An isoleucine one place from the end of the target chain, ringed by aromatic side chains from the binder, is the landmark of this site. The target is a bacterial GIY-YIG domain-containing protein, and the binder is an antibody Fv. All structures and outcomes here are computed, with each verdict resting on a predicted interface and none on an experiment.

Target sequence: MKQPAVYILASQRNGTLYIGVTSNLVQRVYQHREILADGFSKQYGVKMLVWFEQHDTMESAIAREKAMKKWHRQWKINLIETQNPEWRDLWDDIIA

Starting Fv: VH: QVQLVQSGAEVKKPGSSVKVSCKASGGSFSKRYVSWVRQAPGQGLEYLGWIFADHELLKYNEKFKGRVTITADKSTSTAYMELSSLRSEDTAVYYCARGGKRYSSRDAMKYWGQGTMVTVSS VL: DVVMTQSPLSLPVTLGQPASISCRSSQSLLDFNGNNVLYWFQQRPGQSPRRLIYKASIRSSGVPDRFSGSGSGTDFTLKISRVEAEDVGVYYCMQYVDHSMTFGQGTKLEIK

In silico complex, binder last:
Amino acid sequence: MKQPAVYILASQRNGTLYIGVTSNLVQRVYQHREILADGFSKQYGVKMLVWFEQHDTMESAIAREKAMKKWHRQWKINLIETQNPEWRDLWDDIIA
Amino acid sequence: QVQLVQSGAEVKKPGSSVKVSCKASGGSFSKRYVSWVRQAPGQGLEYLGWIFADHELLKYNEKFKGRVTITADKSTSTAYMELSSLRSEDTAVYYCARGGKRYSSRDAMKYWGQGTMVTVSS
Amino acid sequence: DVVMTQSPLSLPVTLGQPASISCRSSQSLLDFNGNNVLYWFQQRPGQSPRRLIYKASIRSSGVPDRFSGSGSGTDFTLKISRVEAEDVGVYYCMQYVDHSMTFGQGTKLEIK
């Protein structure tokens, strides 16, 4: 079943952030992790899922993503830390 | 309680394919990672790939350049590994291994099958 | 690729004495959640591998407490406090931090 979502990847705690939108969070996050593992696993890259938000429609998710991309960095960090103060990799949580 | 039972030994000619099965009992097969590892005679362990059936996630060792195909049948709790275009250096014991904790990528290869000897002879 | 290097490759040990096997990785094995994604396996002659340790230091169920793992980041150690005859075999470390598993070369433990 399609599940529109907005997500944030990080390179490390308080590291480089990437905001994306997808209709299949598990597959999309796996693609990000796999691409960064193509012989460049030691390089700084955004591959750890630190936040996500499910939406009913892709339109709603895209609107949210566009808004968030314009935020100050600290607002993105605050959003992450509200629900994920330890900056845990949420991968095992989304595949459950 | 958990058992992984693999198919029997095979003797193959170069250029052919082999398909090894791994039937699991105990626990939710599709919600754990199943990995494939081989060991050539007198050599160490070599990773081939893994499958996580619940989300149909797959990873292959790039060394094999598409010669390896890993599949699973959830209804029979059986994983399969097929190696094509066989060469003499593919002679090895092939193992399947399953993770312990459901959904965990950090509890790998807790249970091992008995191994399947594949001999490739010209 | 993450390279895993074991030492020694051959380890003769007197029964009842301790043994120590080193495993070094070319990259940190800490994942984002602070786990060291490092495994130890034992392969007795003629048998399938058996997992001893996962997350660098957690003993698998059914593994005797004379086996312990330690280390973090890039340097890891498997210790056997008192070697028994049944401990003969080859020991492998393995990493799985980046979706690509790599094994060390193995350490052959023998009773001298």
């Amino acid at each position: 079943m399609k599940q529109p979502a907005v997500y944030i990847l990080a390179s490390q705690r308080n590291g480089t952030l990437y905001i994306g939108v997808t209709s299949n969070l598990v597959q999309r996050v796996y693609q990000h992790r796999e691409i960064l593992a193509d012989g460049f696993s030691k390089q700084y890259g955004v591959k750890m899922l630190v936040w996500f938000e499910q939406h009913d429609t892709m339109e709603s998710a895209i609107a949210r993503e566009k808004a968030m991309k314009k935020w100050h960095r600290q607002w993105k960090i605050n959003l992450i830390e509200t629900q994920n103060p330890e900056w845990r990799d949420l991968w095992d949580d989304i595949i459950a | 309680q958990v058992q992984l039972v693999q198919s029997g030994a095979e003797v193959k000619k170069p250029g052919s394919s082999v398909k090894v099965s791994c039937k699991a009992s105990g626990g939710s097969f599709s919600k754990r990672y199943v990995s494939w590892v081989r060991q050539a005679p007198g050599q160490g362990l070599e990773y081939l790939g893994w499958i996580f059936a619940d989300h149909e996630l797959l990873k292959y060792n790039e060394k094999f350049k598409g010669r390896v195909t890993i599949t699973a049948d959830k209804s029979t709790s059986t994983a399969y590994m097929e190696l094509s275009s066989l060469r003499s250096e593919d002679t090895a014991v092939y193992y399947c291994a399953r993770g312990g904790k459901r959904y965990s990528s950090r509890d790998a290869m807790k249970y091992w099958g008995q191994g399947t000897m594949v001999t490739v002879s010209s | 690729d993450v390279v895993m290097t074991q030492s020694p490759l051959s380890l003769p040990v007197t029964l009842g004495q301790p043994a120590s096997i080193s495993c070094r990785s070319s990259q940190s094995l800490l994942d984002f959640n602070g786990n060291n994604v490092l495994y130890w396996f034992q392969q007795r002659p003629g048998q399938s591998p058996r997992r001893l340790i996962y997350k660098a230091s957690i003993r698998s169920s059914g593994v005797p407490d004379r086996f312990s793992g330690s280390g973090s980041g890039t340097d890891f150690t498997l210790k056997i406090s008192r070697v028994e005859a049944e401990d003969v075999g080859v020991y492998y470390c393995m990493q799985y931090v980046d979706h690509s598993m790599t094994f060390g070369q193995g350490t052959k433990l023998e009773i001298k």

Binder residues carry H: or L: for the heavy or light chain, while target residues, such as that isoleucine, I95, have no prefix. Numbering is sequential along each chain. Each mutant is made from the incumbent, the best design so far, and compared with it.

## Mutant 1: H:H55->I/L:F32->D

H:H55 in CDR-H2 rests against V26 and I95 and hydrogen-bonds to the I95 backbone, while L:F32 in CDR-L1 lies on M48 and D89. Predicted binding is reduced. The mutant cannot be placed reliably on the target, and the loss of either ring could be responsible.

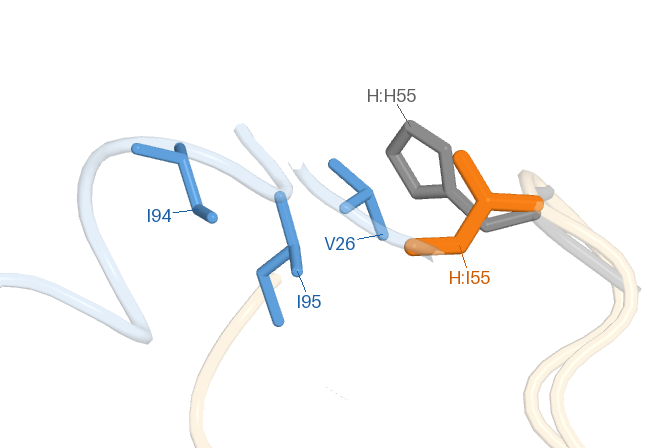
H:H55->I overlaid on the incumbent's pose near V26, I94 and I95, with the old side chain gray, the new one orange and target residues blue. These views use one predicted model apiece and draw its polar contacts as dashes; the description keeps to bonds found in a majority of the models.

## Mutant 2: L:F32->Q

Glutamine replaces the phenyl ring that covers M48 and D89. The substitution is expected to hurt, and no dependable pose emerges. A flexible, polar amide is probably a poor partner for the nonpolar M48 side chain.

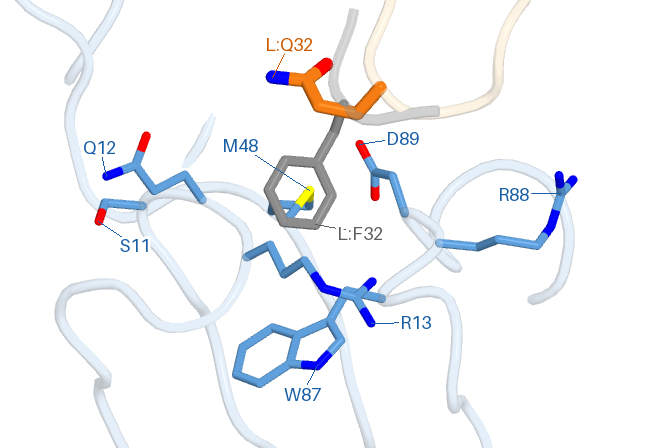
L:F32->Q among Q12, M48, W87, R88 and D89.

## Mutant 3: H:F52->W/L:D98->A

H:F52 in CDR-H2 presses on I95, and L:D98 in CDR-L3 forms a salt bridge with K47. Together the substitutions reduce predicted binding and leave the pose uncertain. Alanine cannot keep the salt bridge, and tryptophan may crowd I95, but the two effects are not separated.

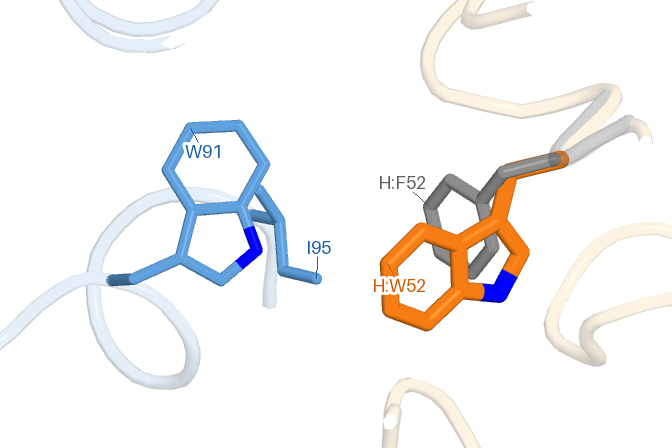
H:F52->W overlaid on the incumbent's pose beside W91 and I95.

## Mutant 4: H:K59->M/L:N33->Y

H:K59 in CDR-H2 pairs its charge with E34. L:N33 in CDR-L1 touches R88 and D89 and hydrogen-bonds to the D89 backbone. Predicted binding is reduced, with no trustworthy contacts to inspect. The cause could be the missing charge opposite E34, the added bulk against the target loop, or both.

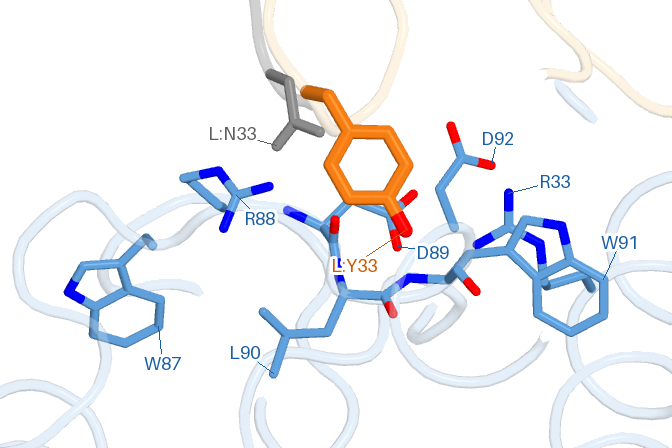
L:N33->Y superposed on the incumbent's pose near W87, R88, D89 and W91.

## Mutant 5: H:E56->I

This CDR-H2 glutamate only grazes Q27. Isoleucine in its place is expected to hurt. The mutant has no settled pose, and so slight a contact does not explain the result.

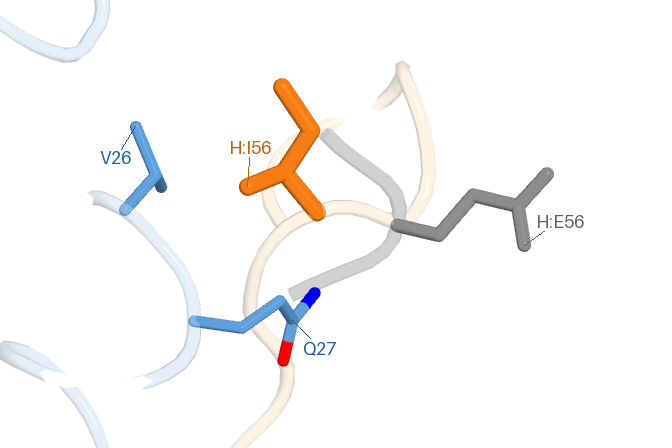
H:E56->I overlaid on the incumbent's pose next to V26 and Q27.

## Mutant 6: H:Y33->F

H:Y33 in CDR-H1 hydrogen-bonds to W91 and leans on I95, and phenylalanine removes only its hydroxyl. Predicted binding is reduced. Although the new pose is unreliable, so small a change suggests that the bond to W91 matters and that a ring alone is not enough.

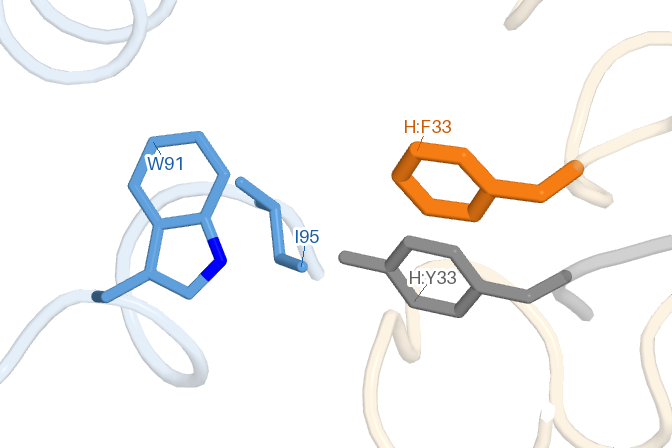
H:Y33->F beside W91 and I95.

## Mutant 7: H:Y33->K/H:Y103->M

Two tyrosines change: H:Y33, which meets W91 and I95, and H:Y103 in CDR-H3, which lies over I95 and A96. The pair is expected to hurt, and the complex is poorly defined. In light of mutant 6, losing H:Y33 may be enough to account for this, so the methionine cannot be judged.

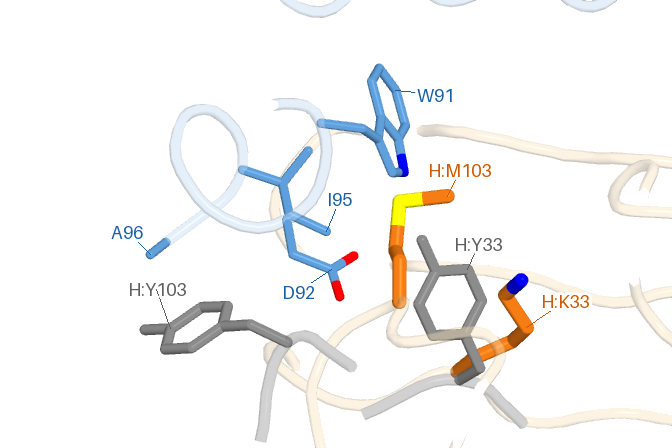
H:Y33->K/H:Y103->M superposed on the incumbent's pose with W91, D92, I95 and A96.

## Mutant 8: L:N33->L

The asparagine that touches R88 and bonds to the D89 backbone gives way to a nonpolar residue of similar size. This reduces predicted binding, and no clear pose results. Neither leucine nor the earlier tyrosine has an amide, so the position plausibly depends on a compact group that can hydrogen-bond to the loop.

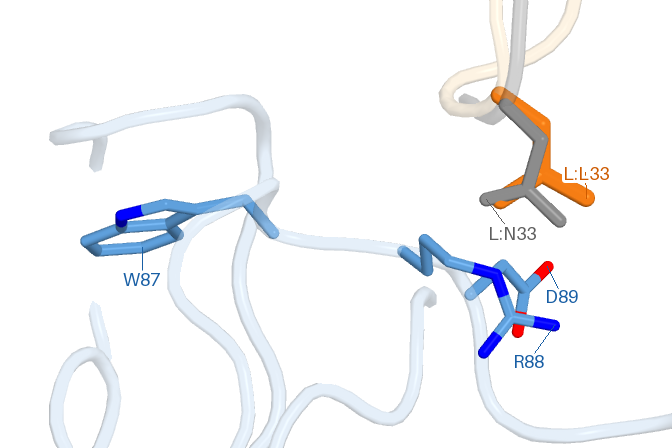
L:N33->L overlaid on the incumbent's pose by W87, R88 and D89.

## Mutant 9: L:F32->I

A branched aliphatic side chain replaces the ring lying on M48 and D89. Predicted binding is reduced, and the placement on the target is uncertain. Taken with the glutamine and aspartate mutants, this suggests that the site needs the breadth of a flat ring as well as nonpolar character.

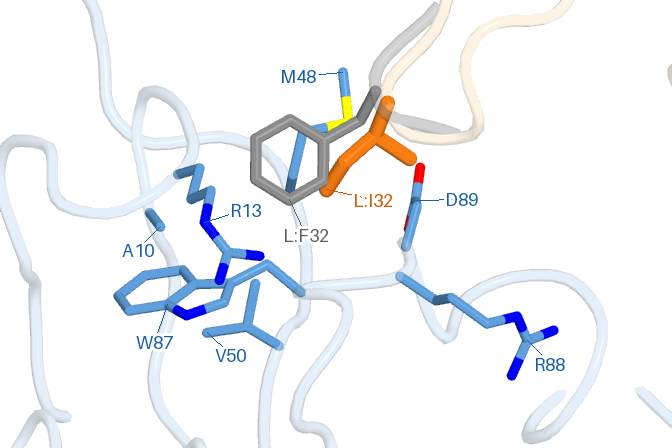
L:F32->I superposed on the incumbent's pose among M48, V50, W87, R88 and D89.

## Mutant 10: H:R106->Y

H:R106 in CDR-H3 holds its positive charge close to that of R33. With tyrosine here, predicted binding is improved, and the mutant becomes the incumbent. H:Y106 only brushes D92, while H:S105 gains a backbone hydrogen bond to D92 and L:F32 slips off D89. Since the tyrosine touches so little, relief of charge repulsion is the likely reason.

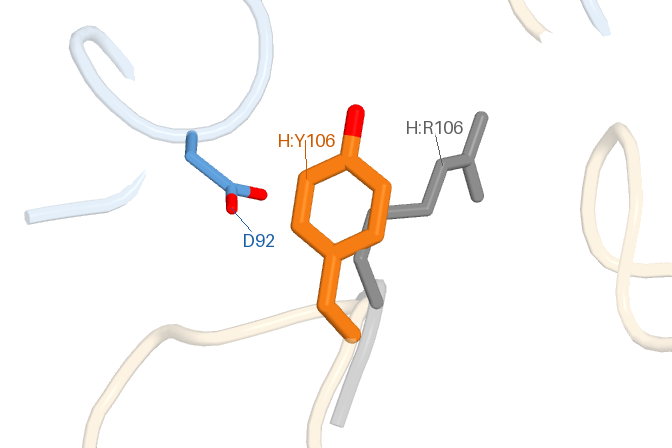
H:R106->Y next to D92.

## Mutant 11: H:H55->I

This substitution now appears alone, on the new incumbent. The histidine contacts V26 and I95, bonds to the I95 backbone, and reaches Q27 through its own backbone. Predicted binding is greatly reduced, and no reliable pose remains. Isoleucine is nonpolar like V26 and I95 but has no side-chain hydrogen bond to offer, so the histidine's polar nitrogens, its flat shape or both appear important.

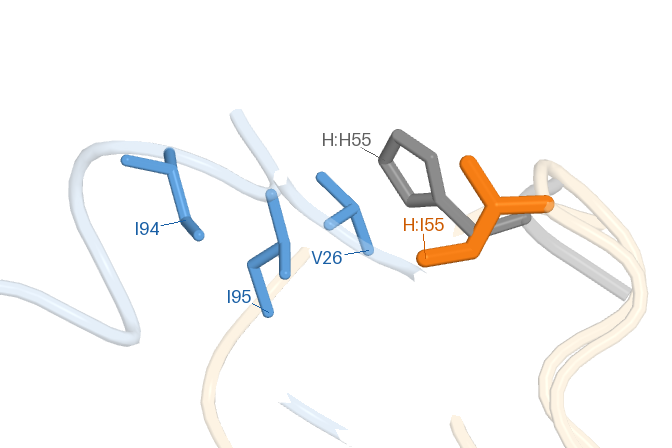
H:H55->I overlaid on the incumbent's pose against V26, I94 and I95.

## Mutant 12: H:D54->K

The charge is reversed at a CDR-H2 position with no consistent target contact. The change is expected to help and is carried forward. H:K54 just reaches I95 and A96. Elsewhere, L:F32 gains contact with Q12, V50 and R88, and L:H99 loses contact with Y30. A96 ends the modelled chain, so lysine may suit its terminal carboxylate better than aspartate does.

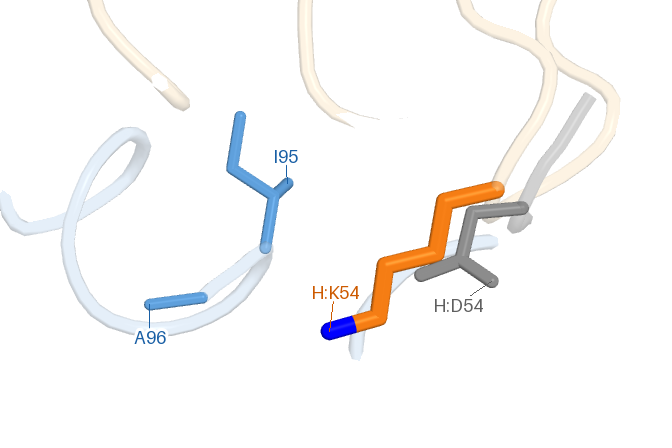
H:D54->K near I95 and A96.

## Mutant 13: H:R32->Q/H:Y103->A

H:R32 in CDR-H1 has no lasting contact with the target, whereas H:Y103 covers I95 and A96. Predicted binding is improved, and both substitutions join the incumbent. H:A103 still touches I95, H:K54 now hydrogen-bonds to the A96 backbone, H:S104 bonds to D92, and L:H99 returns to Y30. Removing the large ring may let its neighbours settle closer, though the glutamine could also contribute and neither change is tested alone.

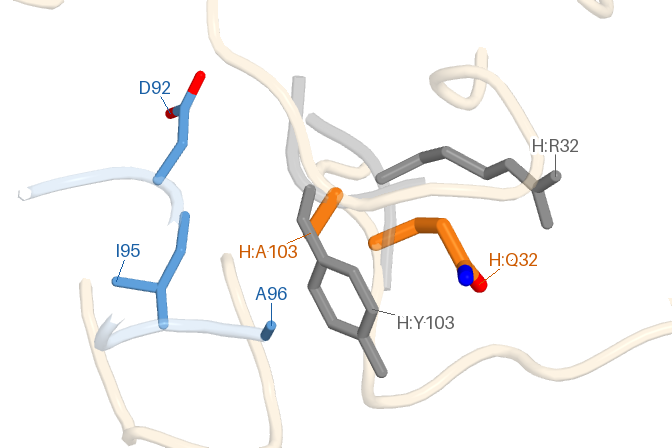
H:R32->Q/H:Y103->A with D92, I95 and A96.

## Mutant 14: L:H99->P

L:H99 in CDR-L3 nestles against Y30, R33 and W91 and hydrogen-bonds to R33. Proline is expected to hurt. It touches Y30 and E34 but gives up R33 and W91, and the L:D98 salt bridge moves from K47 to R33. The smaller, rigid residue probably fills the space less well and may reshape the loop.

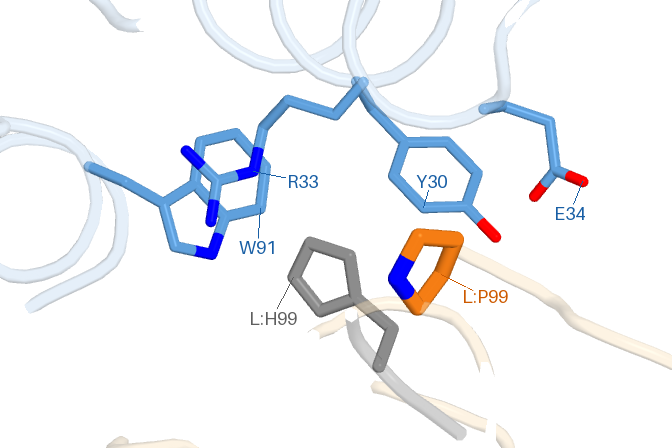
L:H99->P among Y30, R33, E34 and W91.

## Mutant 15: L:H99->F/L:S100->K

The same histidine, set against Y30, R33 and W91, changes along with a serine that makes no regular contact. Predicted binding is essentially unchanged, so the incumbent stays. L:F99 touches the same residues without the hydrogen bond, and L:K100 finds no steady partner. Aromatic packing seems to count for more here than the bond to R33, unless the lysine masks a loss.

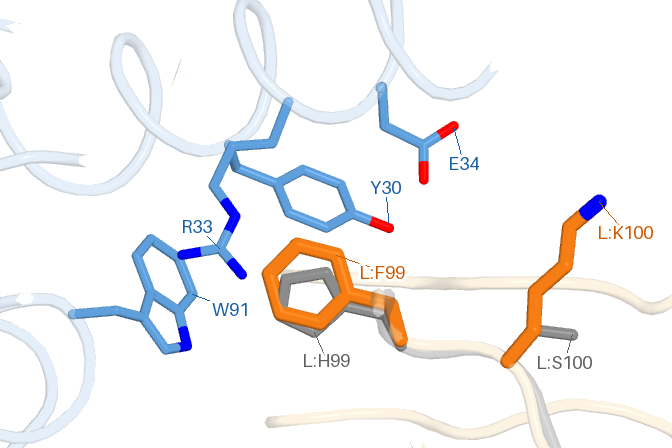
L:H99->F/L:S100->K beside Y30, R33, E34 and W91.

## The best design and what the target favors

The best design overall is mutant 13, which differs from the start by H:R32->Q/H:D54->K/H:Y103->A/H:R106->Y. Its predicted binding is greatly improved over the starting Fv, and its interface is modelled with moderate confidence.

Final Fv: VH: QVQLVQSGAEVKKPGSSVKVSCKASGGSFSKQYVSWVRQAPGQGLEYLGWIFAKHELLKYNEKFKGRVTITADKSTSTAYMELSSLRSEDTAVYYCARGGKRASSYDAMKYWGQGTMVTVSS VL: DVVMTQSPLSLPVTLGQPASISCRSSQSLLDFNGNNVLYWFQQRPGQSPRRLIYKASIRSSGVPDRFSGSGSGTDFTLKISRVEAEDVGVYYCMQYVDHSMTFGQGTKLEIK

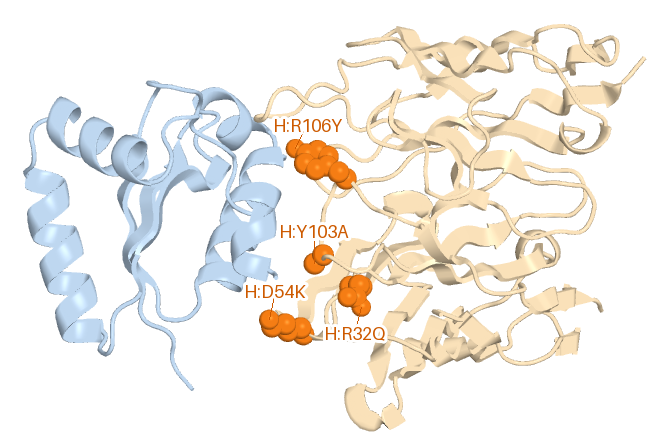
The whole final complex, with the target pale blue, the binder pale orange and the side chains that differ from the start as orange spheres.

Around W91 and I95, the predictions favor rings that can also hydrogen-bond: tyrosine at H:33 and especially histidine at H:55. H:F52 adds packing on I95, and H:W50 and H:L57, neither of them varied, cover Y30. Near the target's last residue, lysine is preferred to aspartate at H:54, and alanine suffices at H:103, at least alongside H:Q32.

On the light chain, they favor phenylalanine at L:32 against M48 and V50, asparagine at L:33 for the D89 backbone, and an aromatic ring at L:99. The salt bridges from H:K59 to E34 and from L:D98 to K47 look worth keeping, although each of these binder residues is replaced only in a double mutant.

The predictions argue against a positive charge at H:106 near R33, aliphatic replacements at H:55, H:56, L:32 or L:33, glutamine at L:32, and proline at L:99. On this surface, shape, charge and well-placed hydrogen bonds appear to matter more than hydrophobicity alone.